# Designing a minibinder against a DUF4279 protein

The target is a DUF4279 domain-containing protein from Bacteroidota.

Target sequence: MGSCYELRISSDSDQKIAIESILGKSDGDPDFSWWRMVIEEDAPLFNEALPHFLNLLEHQIDELTLIGISADLISIWYLYAYEGQCNMEFGPDFTRRLGKLGVSLCISCWEK

Starting binder sequence: MSQQEVEELAEEFKRKAREAADKLAAEGKAMSAKQIEQAFKDFMNSHDLDSEDKRRLRELSIDFQERLYAEIKARQ

Predicted complex (target, then binder):
Amino acid sequence: MGSCYELRISSDSDQKIAIESILGKSDGDPDFSWWRMVIEEDAPLFNEALPHFLNLLEHQIDELTLIGISADLISIWYLYAYEGQCNMEFGPDFTRRLGKLGVSLCISCWEK
Amino acid sequence: MSQQEVEELAEEFKRKAREAADKLAAEGKAMSAKQIEQAFKDFMNSHDLDSEDKRRLRELSIDFQERLYAEIKARQ
């Protein structure tokens, strides 16, 4: 299993339909009420996934709030399969923007 | 709650959800995604958790819920 980034939003079924009109179709199982976008390690956007998620959220947070999605229902996940040493860097621009949004960064890492 | 205490609650939910799925399977029934979600909501709400602990527990359970459902669908 390789590395990926995910943008996750907790929602009910009606909210999920609205999220899909705002952010696109969920990458998760269609039968669950939550929404997620998955960027896998072989995707073109993989190395730009975190700024991509921040751009999406910054542009759409007002509309998400209107449908009942507050920042505490949103999380960004980094699922990291590492070799040898697990090194991660999050620059000051990323951490400032994340904090302003009020969105959690969650990390799950394992050695391959 | 401490991170360990939230993780223990998450493990308790996983065990209870598997038991419920196994019981329905013994009756020839398959747990739906909606039933799995409701089981989690009922479990979470049966504990005296503040909003942050609910968020933490929810984050720990999402992958499990999808995996359980995928396992159930694969058996049909």
């Amino acid at each position: 299993m390789g590395s990926c980034y995910e943008l996750r939003i907790s929602s009910d079924s009606d909210q999920k339909i609205a999220i899909e009109s705002i952010l696109g179709k969920s990458d998760g199982d269609p039968d669950f009420s939550w929404w997620r976008m998955v960027i896998e390690e072989d995707a073109p956007l993989f190395n730009e996934a975190l700024p991509h998620f921040l751009n999406l959220l910054e542009h759409q947070i007002d509309e998400l709030t209107l449908i009942g999605i507050s920042a505490d229902l949103i999380s960004i996940w980094y699922l990291y399969a590492y070799e040898g040493q697990c090194n991660m860097e999050f620059g000051p621009d990323f951490t400032r923007r994340l904090g302003k949004l009020g969105v959690s960064l969650c990390i799950s890492c394992w050695e391959k | 709650m401490s991170q360990q205490e939230v993780e223990e609650l998450a493990e308790e939910f996983k065990r209870k959800a598997r038991e419920a799925a196994d019981k329905l399977a013994a009756e020839g029934k398959a747990m739906s995604a909606k039933q799995i979600e409701q089981a989690f909501k009922d479990f979470m709400n049966s504990h005296d958790l503040d909003s942050e602990d609910k968020r933490r527990l929810r984050e720990l359970s999402i992958d499990f819920q999808e995996r359980l459902y995928a396992e159930i669908k694969a058996r049909q």

All structures and binding outcomes described here are computed predictions, not measurements.

## 1. Arg58→Asn

The Arg58→Asn mutant looks like a wash in predicted binding. In the binder's third helix, Arg58 only grazes target Ser10, whereas the shorter asparagine hydrogen-bonds to it. Binder Glu66 also gains a hydrogen bond to the backbone of target Asp29. These additions bring no clear benefit, and the starting design remains the running best.

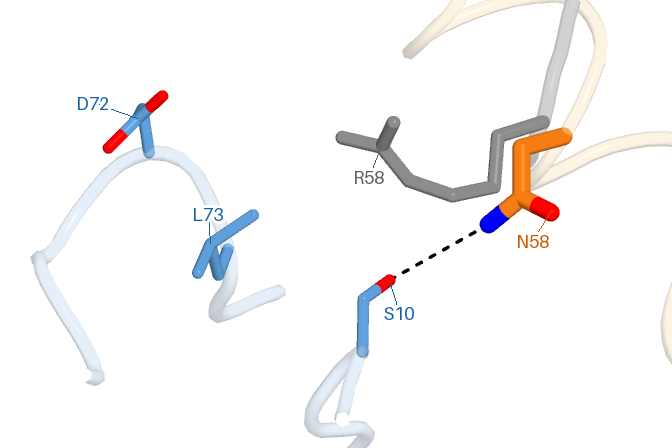
Arg58→Asn near target Ser10, Asp72 and Leu73, with the old side chain gray, the new one orange and target residues blue. Each close-up shows one of several predicted models, with close polar atoms joined by dashes; only those that persist from model to model count as bonds in the text.

## 2. Glu66→Leu

The Glu66→Leu variant is predicted to bind far less strongly than the running best. From the third helix, binder Glu66 lies against target Asp29, Phe32 and Trp34, hydrogen-bonds to Trp34 and forms a salt bridge with Arg36. Leucine offers a nonpolar surface but can make neither polar interaction. That may explain the loss, although the mutant has no reliable modelled placement in which to check.

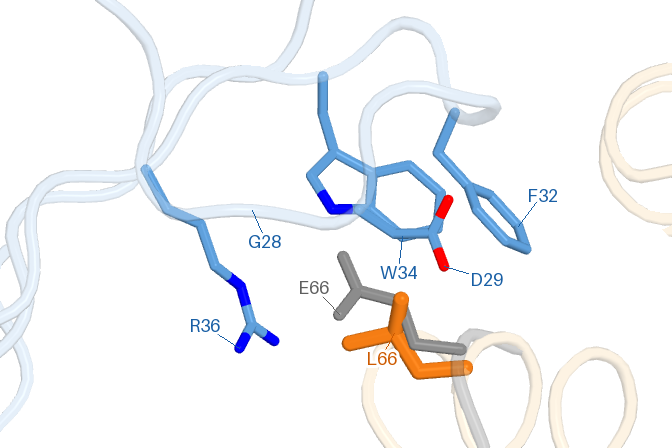
Glu66→Leu with target Asp29, Phe32, Trp34 and Arg36.

## 3. Tyr69→Lys

Carrying Tyr69→Lys, the design is expected to be a much weaker binder than the running best. Tyr69, in the binder's third helix, rests against target loop residues Asp29, Asp31 and Phe32 and hydrogen-bonds to Asp31. Lysine might seem a good partner for aspartates, yet no convincing complex emerges. A flexible positive side chain apparently cannot replace the broad ring and its hydroxyl.

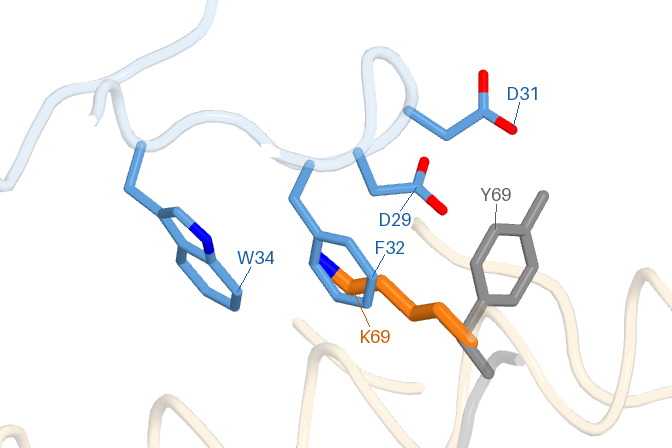
Tyr69→Lys, superimposed on the earlier design's pose, with target Asp29, Asp31, Phe32 and Trp34.

## 4. Glu37→Phe

Here is the prediction for Glu37→Phe: it binds the target far worse. Glu37 reaches from the binder's second helix to target Phe32, Ser33 and Trp34, hydrogen-bonding to both the side chain and the backbone of Ser33. The mutant's position on the target is uncertain, but phenylalanine cannot form those bonds, which suggests that this spot needs a polar group despite its aromatic neighbours.

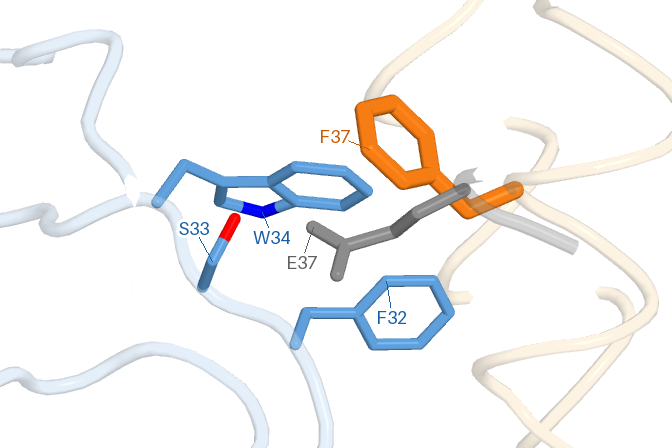
Glu37→Phe beside target Phe32, Ser33 and Trp34.

## 5. Ala33→Ile, Gln65→Phe and Glu66→Asp

With Ala33→Ile, Gln65→Phe and Glu66→Asp, computed binding comes out far weaker than for the running best. Binder Ala33, in the second helix, sits against target Asp31 and Phe32, while binder Gln65, in the third, meets target Phe32 and Trp34. Both become bulkier, and the acid at position 66 keeps its charge but loses reach. No dependable complex results, and the loss cannot be assigned to any one mutation.

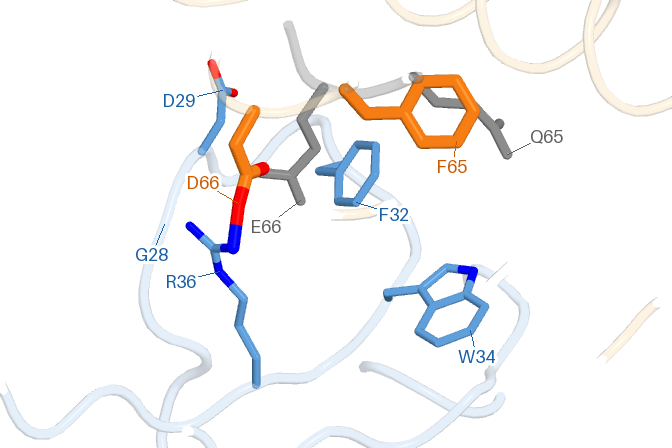
Glu66→Asp and Gln65→Phe with target Asp29, Phe32, Trp34 and Arg36.

## 6. Ile62→Ala

The Ile62→Ala mutant looks level with the running best in predicted binding. Ile62, in the binder's third helix, leans on target Trp34, while alanine only brushes Trp34 and Arg36. Binder Ile36 also loses contact with target Phe32. This packing seems dispensable here, but removing it gains nothing, so isoleucine stays.

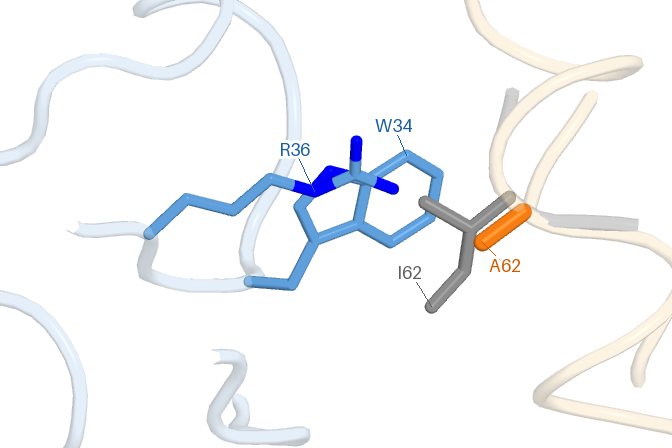
Ile62→Ala near target Trp34 and Arg36.

## 7. Ile36→Tyr, Asp63→Thr and Gln65→Asn

The variant with Ile36→Tyr, Asp63→Thr and Gln65→Asn is computed to bind much less strongly than the running best. Binder Asp63, in the third helix, forms salt bridges with Arg8 and Arg36 on the target's strands, which neutral threonine cannot do. Meanwhile, a larger ring replaces the second-helix isoleucine that touches target Phe32, and binder residue 65 shortens. The lost charge is a plausible cause, but the mutations come together and the new contacts cannot be trusted.

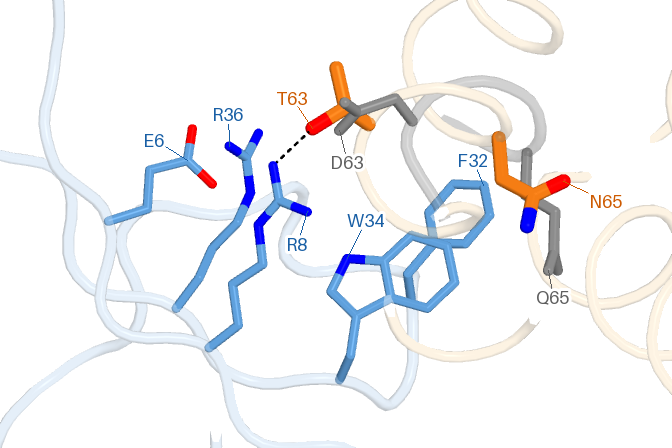
Asp63→Thr and Gln65→Asn with target Arg8, Phe32, Trp34 and Arg36.

## 8. Ala33→Glu, Ile36→His and Lys73→Met

Carrying Ala33→Glu, Ile36→His and Lys73→Met, the binder is predicted to be far weaker than the running best. The mutations put a negative charge near target Asp31, make a nonpolar partner of target Phe32 more polar, and remove the third-helix lysine that pairs with target Asp29. Any of these could hurt. The mutant finds no well-defined position on the target, and their effects remain entangled.

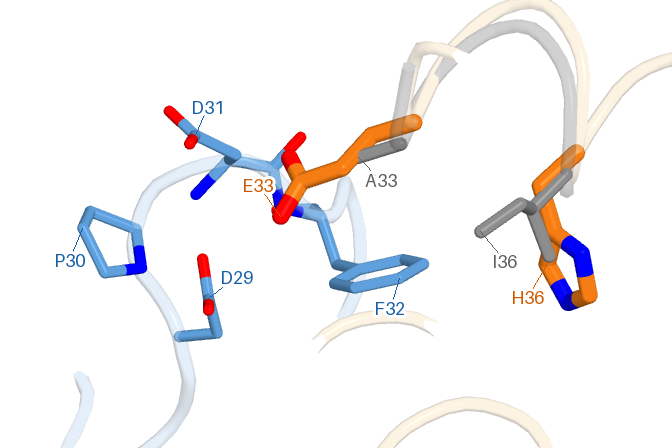
Ala33→Glu and Ile36→His, overlaid on the earlier design's pose, with target Asp29, Pro30, Asp31 and Phe32.

## 9. Ala33→Met

For Ala33→Met, the prediction is this: it binds the target much worse. The binder's alanine fits its methyl group against target Asp31 and Phe32, whereas the methionine version yields no credible bound arrangement. This time position 33 changes alone, and a reasonable inference is that the second helix approaches the target loop too closely to accommodate a long side chain.

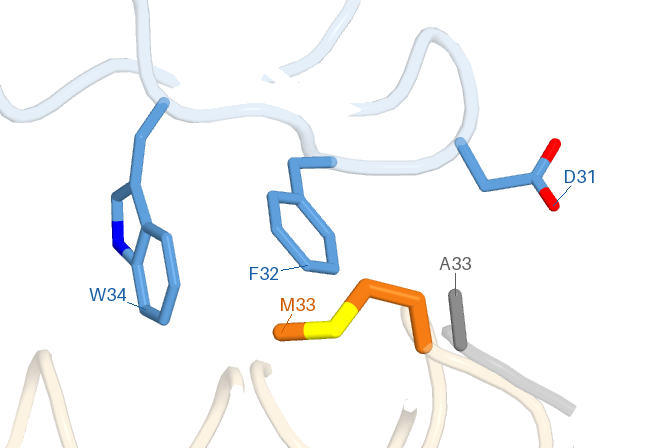
Ala33→Met beside target Asp31, Phe32 and Trp34.

## 10. Ala33→Pro

With Ala33→Pro, modelled binding comes out weaker than for the running best. The compact proline still touches target Asp31 and Phe32, and the losses appear elsewhere. Binder Tyr69 gives up its packing against target Asp29 and its hydrogen bond to Asp31, and binder Lys73 loses its salt bridge to Asp29. Proline constrains the backbone, so it may alter how the helices meet the loop.

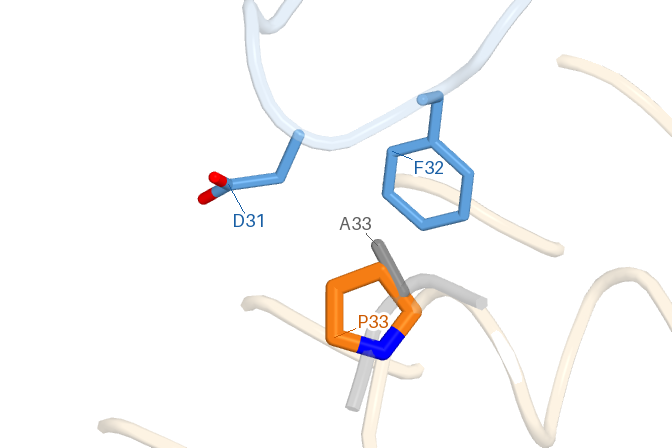
Ala33→Pro beside target Asp31 and Phe32.

## 11. Lys73→His

The Lys73→His mutant looks like a step backward in predicted binding. Binder Lys73 forms a salt bridge with target Asp29, while histidine keeps no lasting contact with the target. Being shorter and mostly uncharged at neutral pH, histidine probably lacks both the reach and the charge for this pairing.

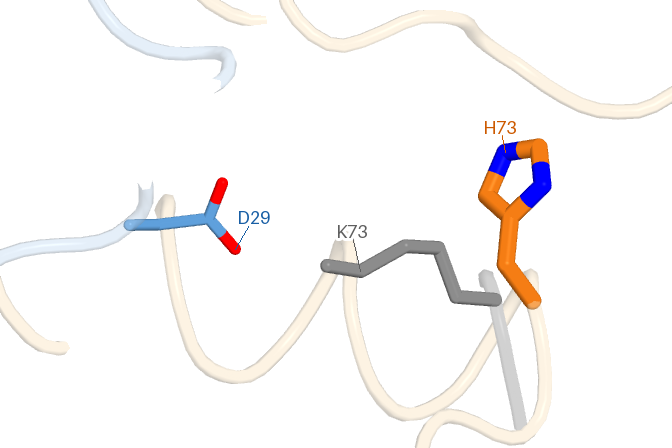
Lys73→His with target Asp29.

## 12. Glu59→Ser

The Glu59→Ser variant is predicted to bind about as strongly as the running best. Glu59, in the binder's third helix, hydrogen-bonds to target strand residues Ser75 and Trp77 and lies against the Trp77 ring. Serine only skims target Arg8 and Trp77, and binder Ile36 loses touch with target Phe32. Glutamate's contacts may therefore be worth little on balance. The mutation is not kept.

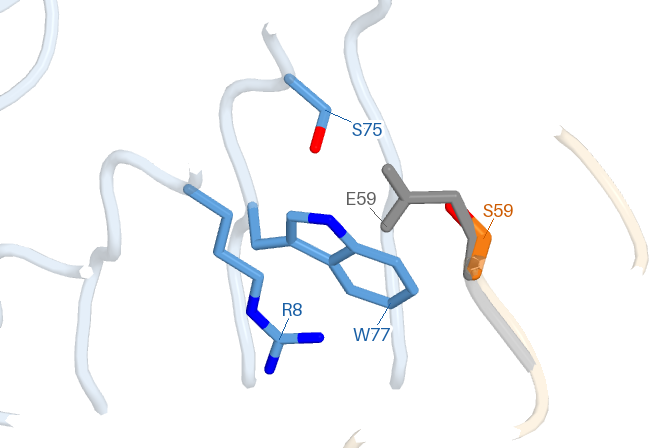
Glu59→Ser near target Arg8, Ser75 and Trp77.

## 13. Glu37→Ile

Carrying Glu37→Ile, the design is expected to bind far more weakly than the running best. Isoleucine cannot reproduce the glutamate's hydrogen bonds to target Ser33, and the binder can no longer be placed with confidence. An aromatic and an aliphatic replacement now give the same result, which points to the missing polar group more than to a particular shape.

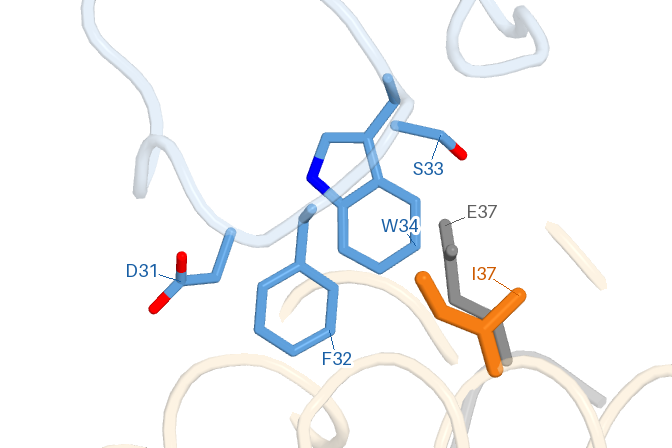
Glu37→Ile with target Asp31, Phe32, Ser33 and Trp34.

## 14. Gln65→Leu

Here is the computed result for Gln65→Leu: it binds the target about the same. Leucine keeps the glutamine's contact with target Trp34 but drops that with Phe32. Next door, binder Glu66 gains contact with target Gly28 and a hydrogen bond to the Asp29 backbone. Position 65 does not seem to need an amide, but the mutation is not carried forward.

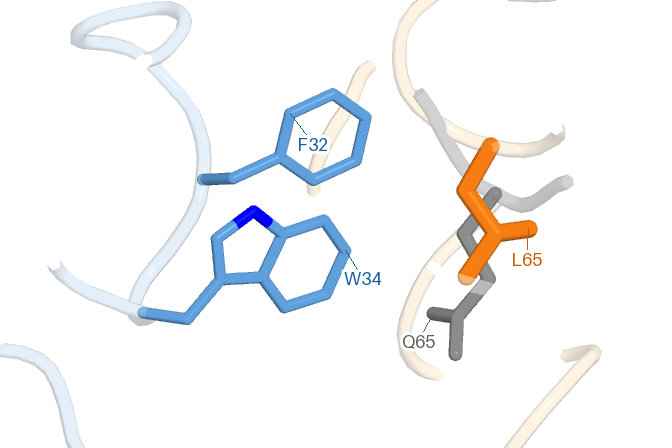
Gln65→Leu beside target Phe32 and Trp34.

## 15. Glu66→Tyr

With Glu66→Tyr, predicted binding comes out far weaker than for the running best. Unlike leucine, tyrosine can hydrogen-bond, but it is bulky and has no negative charge to offer target Arg36. The modelled complex is unreliable, so crowding near target Phe32 and Trp34 and loss of the salt bridge both remain possible explanations.

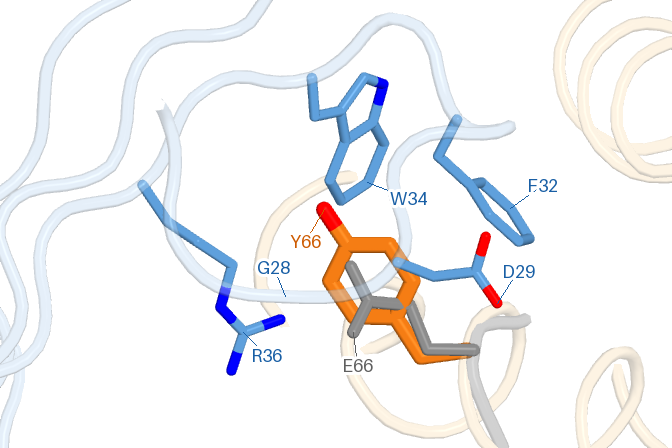
Glu66→Tyr among target Asp29, Phe32, Trp34 and Arg36.

## 16. Glu66→His

The Glu66→His mutant looks like a large step backward in computed binding. This smaller polar ring also leaves the binder without a settled placement. Leucine, tyrosine and histidine all lack the carboxylate that engages target Trp34 and Arg36, making it the likely requirement. Aspartate has that group on a shorter arm, but its poor showing in mutant 5 involves other mutations too.

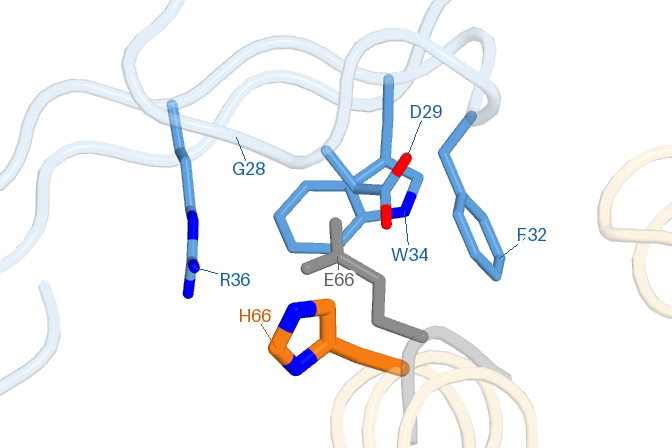
Glu66→His among target Asp29, Phe32, Trp34 and Arg36.

## 17. Glu59→Asp

The Glu59→Asp variant is predicted to bind more strongly than the running best, which is still the starting design. Aspartate preserves the hydrogen bonds to target Ser75 and Trp77 and the packing against Trp77. It adds a salt bridge to target Arg8, along with a hydrogen bond from its own backbone to that arginine. Elsewhere, binder Ser51 now hydrogen-bonds to target Asp72, and binder Arg58 and Ile62 settle against target Ser10 and Arg8, respectively.

Serine at this position makes little difference, so shortening alone seems insufficient. A short side chain that keeps the negative charge probably lets the helix sit better on the target's strands. This mutant becomes the running best.

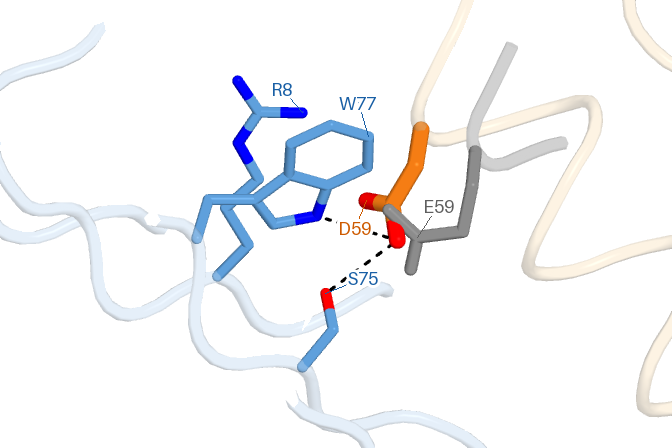
Glu59→Asp near target Arg8, Ser75 and Trp77.

## 18. Glu52→Tyr

Carrying Glu52→Tyr, the design is expected to be a stronger binder than the running best. Glu52, in the binder's third helix, has no persistent contact with the target, and tyrosine only lightly touches target Asp72 and Ser104. These contacts do not explain the gain, though removing a negative charge near Asp72 might ease repulsion. Tyr52 joins Asp59 in the running best.

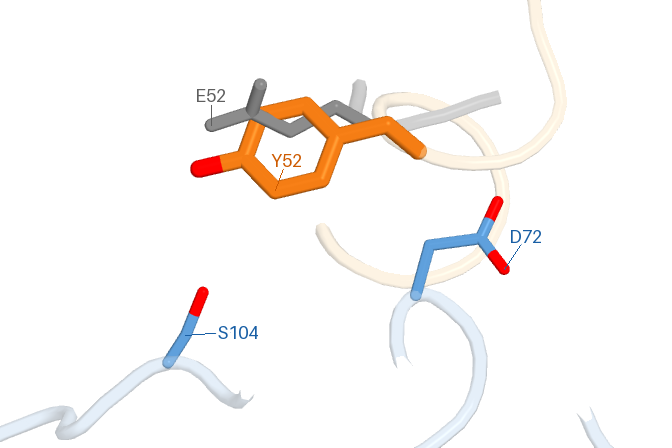
Glu52→Tyr near target Asp72 and Ser104.

## 19. Ser51→Gln, Arg58→Lys and Gln65→Met

With Ser51→Gln, Arg58→Lys and Gln65→Met, modelled binding comes out stronger than for the running best. All three lie in the binder's third helix. The longer Gln51 trades serine's hydrogen bond to target Asp72 for one to Ser70, and rests against target Asp72 and Leu73. Lys58 retains arginine's hydrogen bond and packing with target Ser10 and also reaches target Trp34. Met65 meets target Phe32 and Trp34 as glutamine does, but with a nonpolar side chain suited to aromatic rings.

Binder Tyr69 and Lys73 also regain the contacts with target Asp29 seen in the starting design. No single mutation can be credited, and all three are kept.

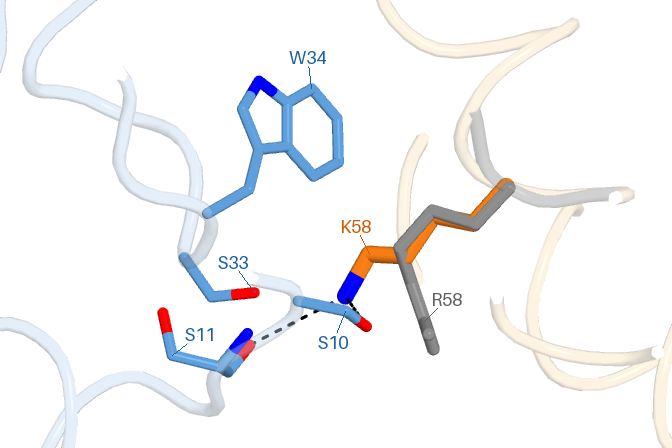
Arg58→Lys with target Ser10, Ser11, Ser33 and Trp34.

## The final design

The overall best design carries Ser51→Gln, Glu52→Tyr, Arg58→Lys, Glu59→Asp and Gln65→Met. It is predicted to bind far better than the start, and its interface is modelled with confidence.

Final binder sequence: MSQQEVEELAEEFKRKAREAADKLAAEGKAMSAKQIEQAFKDFMNSHDLDQYDKRRLKDLSIDFMERLYAEIKARQ

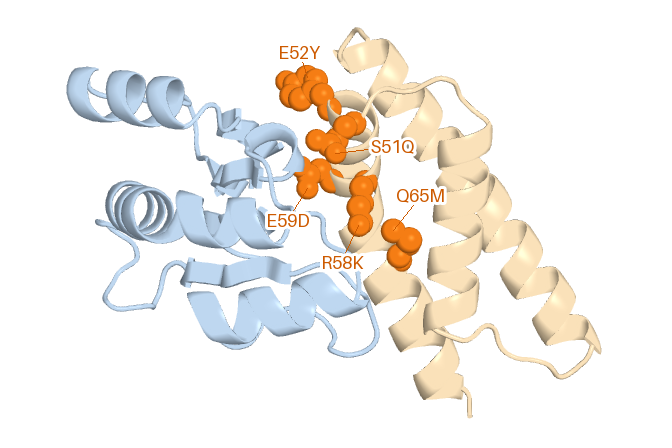
The whole final complex, with the target pale blue, the binder pale orange and side chains that differ from the start as orange spheres.

## What this target wants from a binder

The predictions favor a binder whose second and third helices grip the target loop from Asp29 to Trp34, combining aromatic packing with well-placed polar groups. On the binder, this means a small alanine at 33, glutamate at 37 for target Ser33, glutamate at 66 for target Trp34 and Arg36, tyrosine at 69 across the loop, and lysine at 73 for target Asp29.

Along the target's strands, they favor a short acid at binder position 59, where aspartate engages target Arg8, Ser75 and Trp77. Binder Asp63 pairs with target Arg8 and Arg36, binder Ile36 touches target Phe32, and in the final complex binder Arg55 hydrogen-bonds to target Ser104 and the Asp72 backbone, although none of these three is tested alone. Tyrosine is favored over glutamate at binder position 52, and Gln51, Lys58 and Met65 are favored as a group. Binder positions 58, 62 and 65 tolerate some variation.

The changes to avoid, by these predictions, are a long side chain or proline at binder position 33, hydrophobic residues at 37, uncharged residues at 66, lysine at 69 and histidine at 73.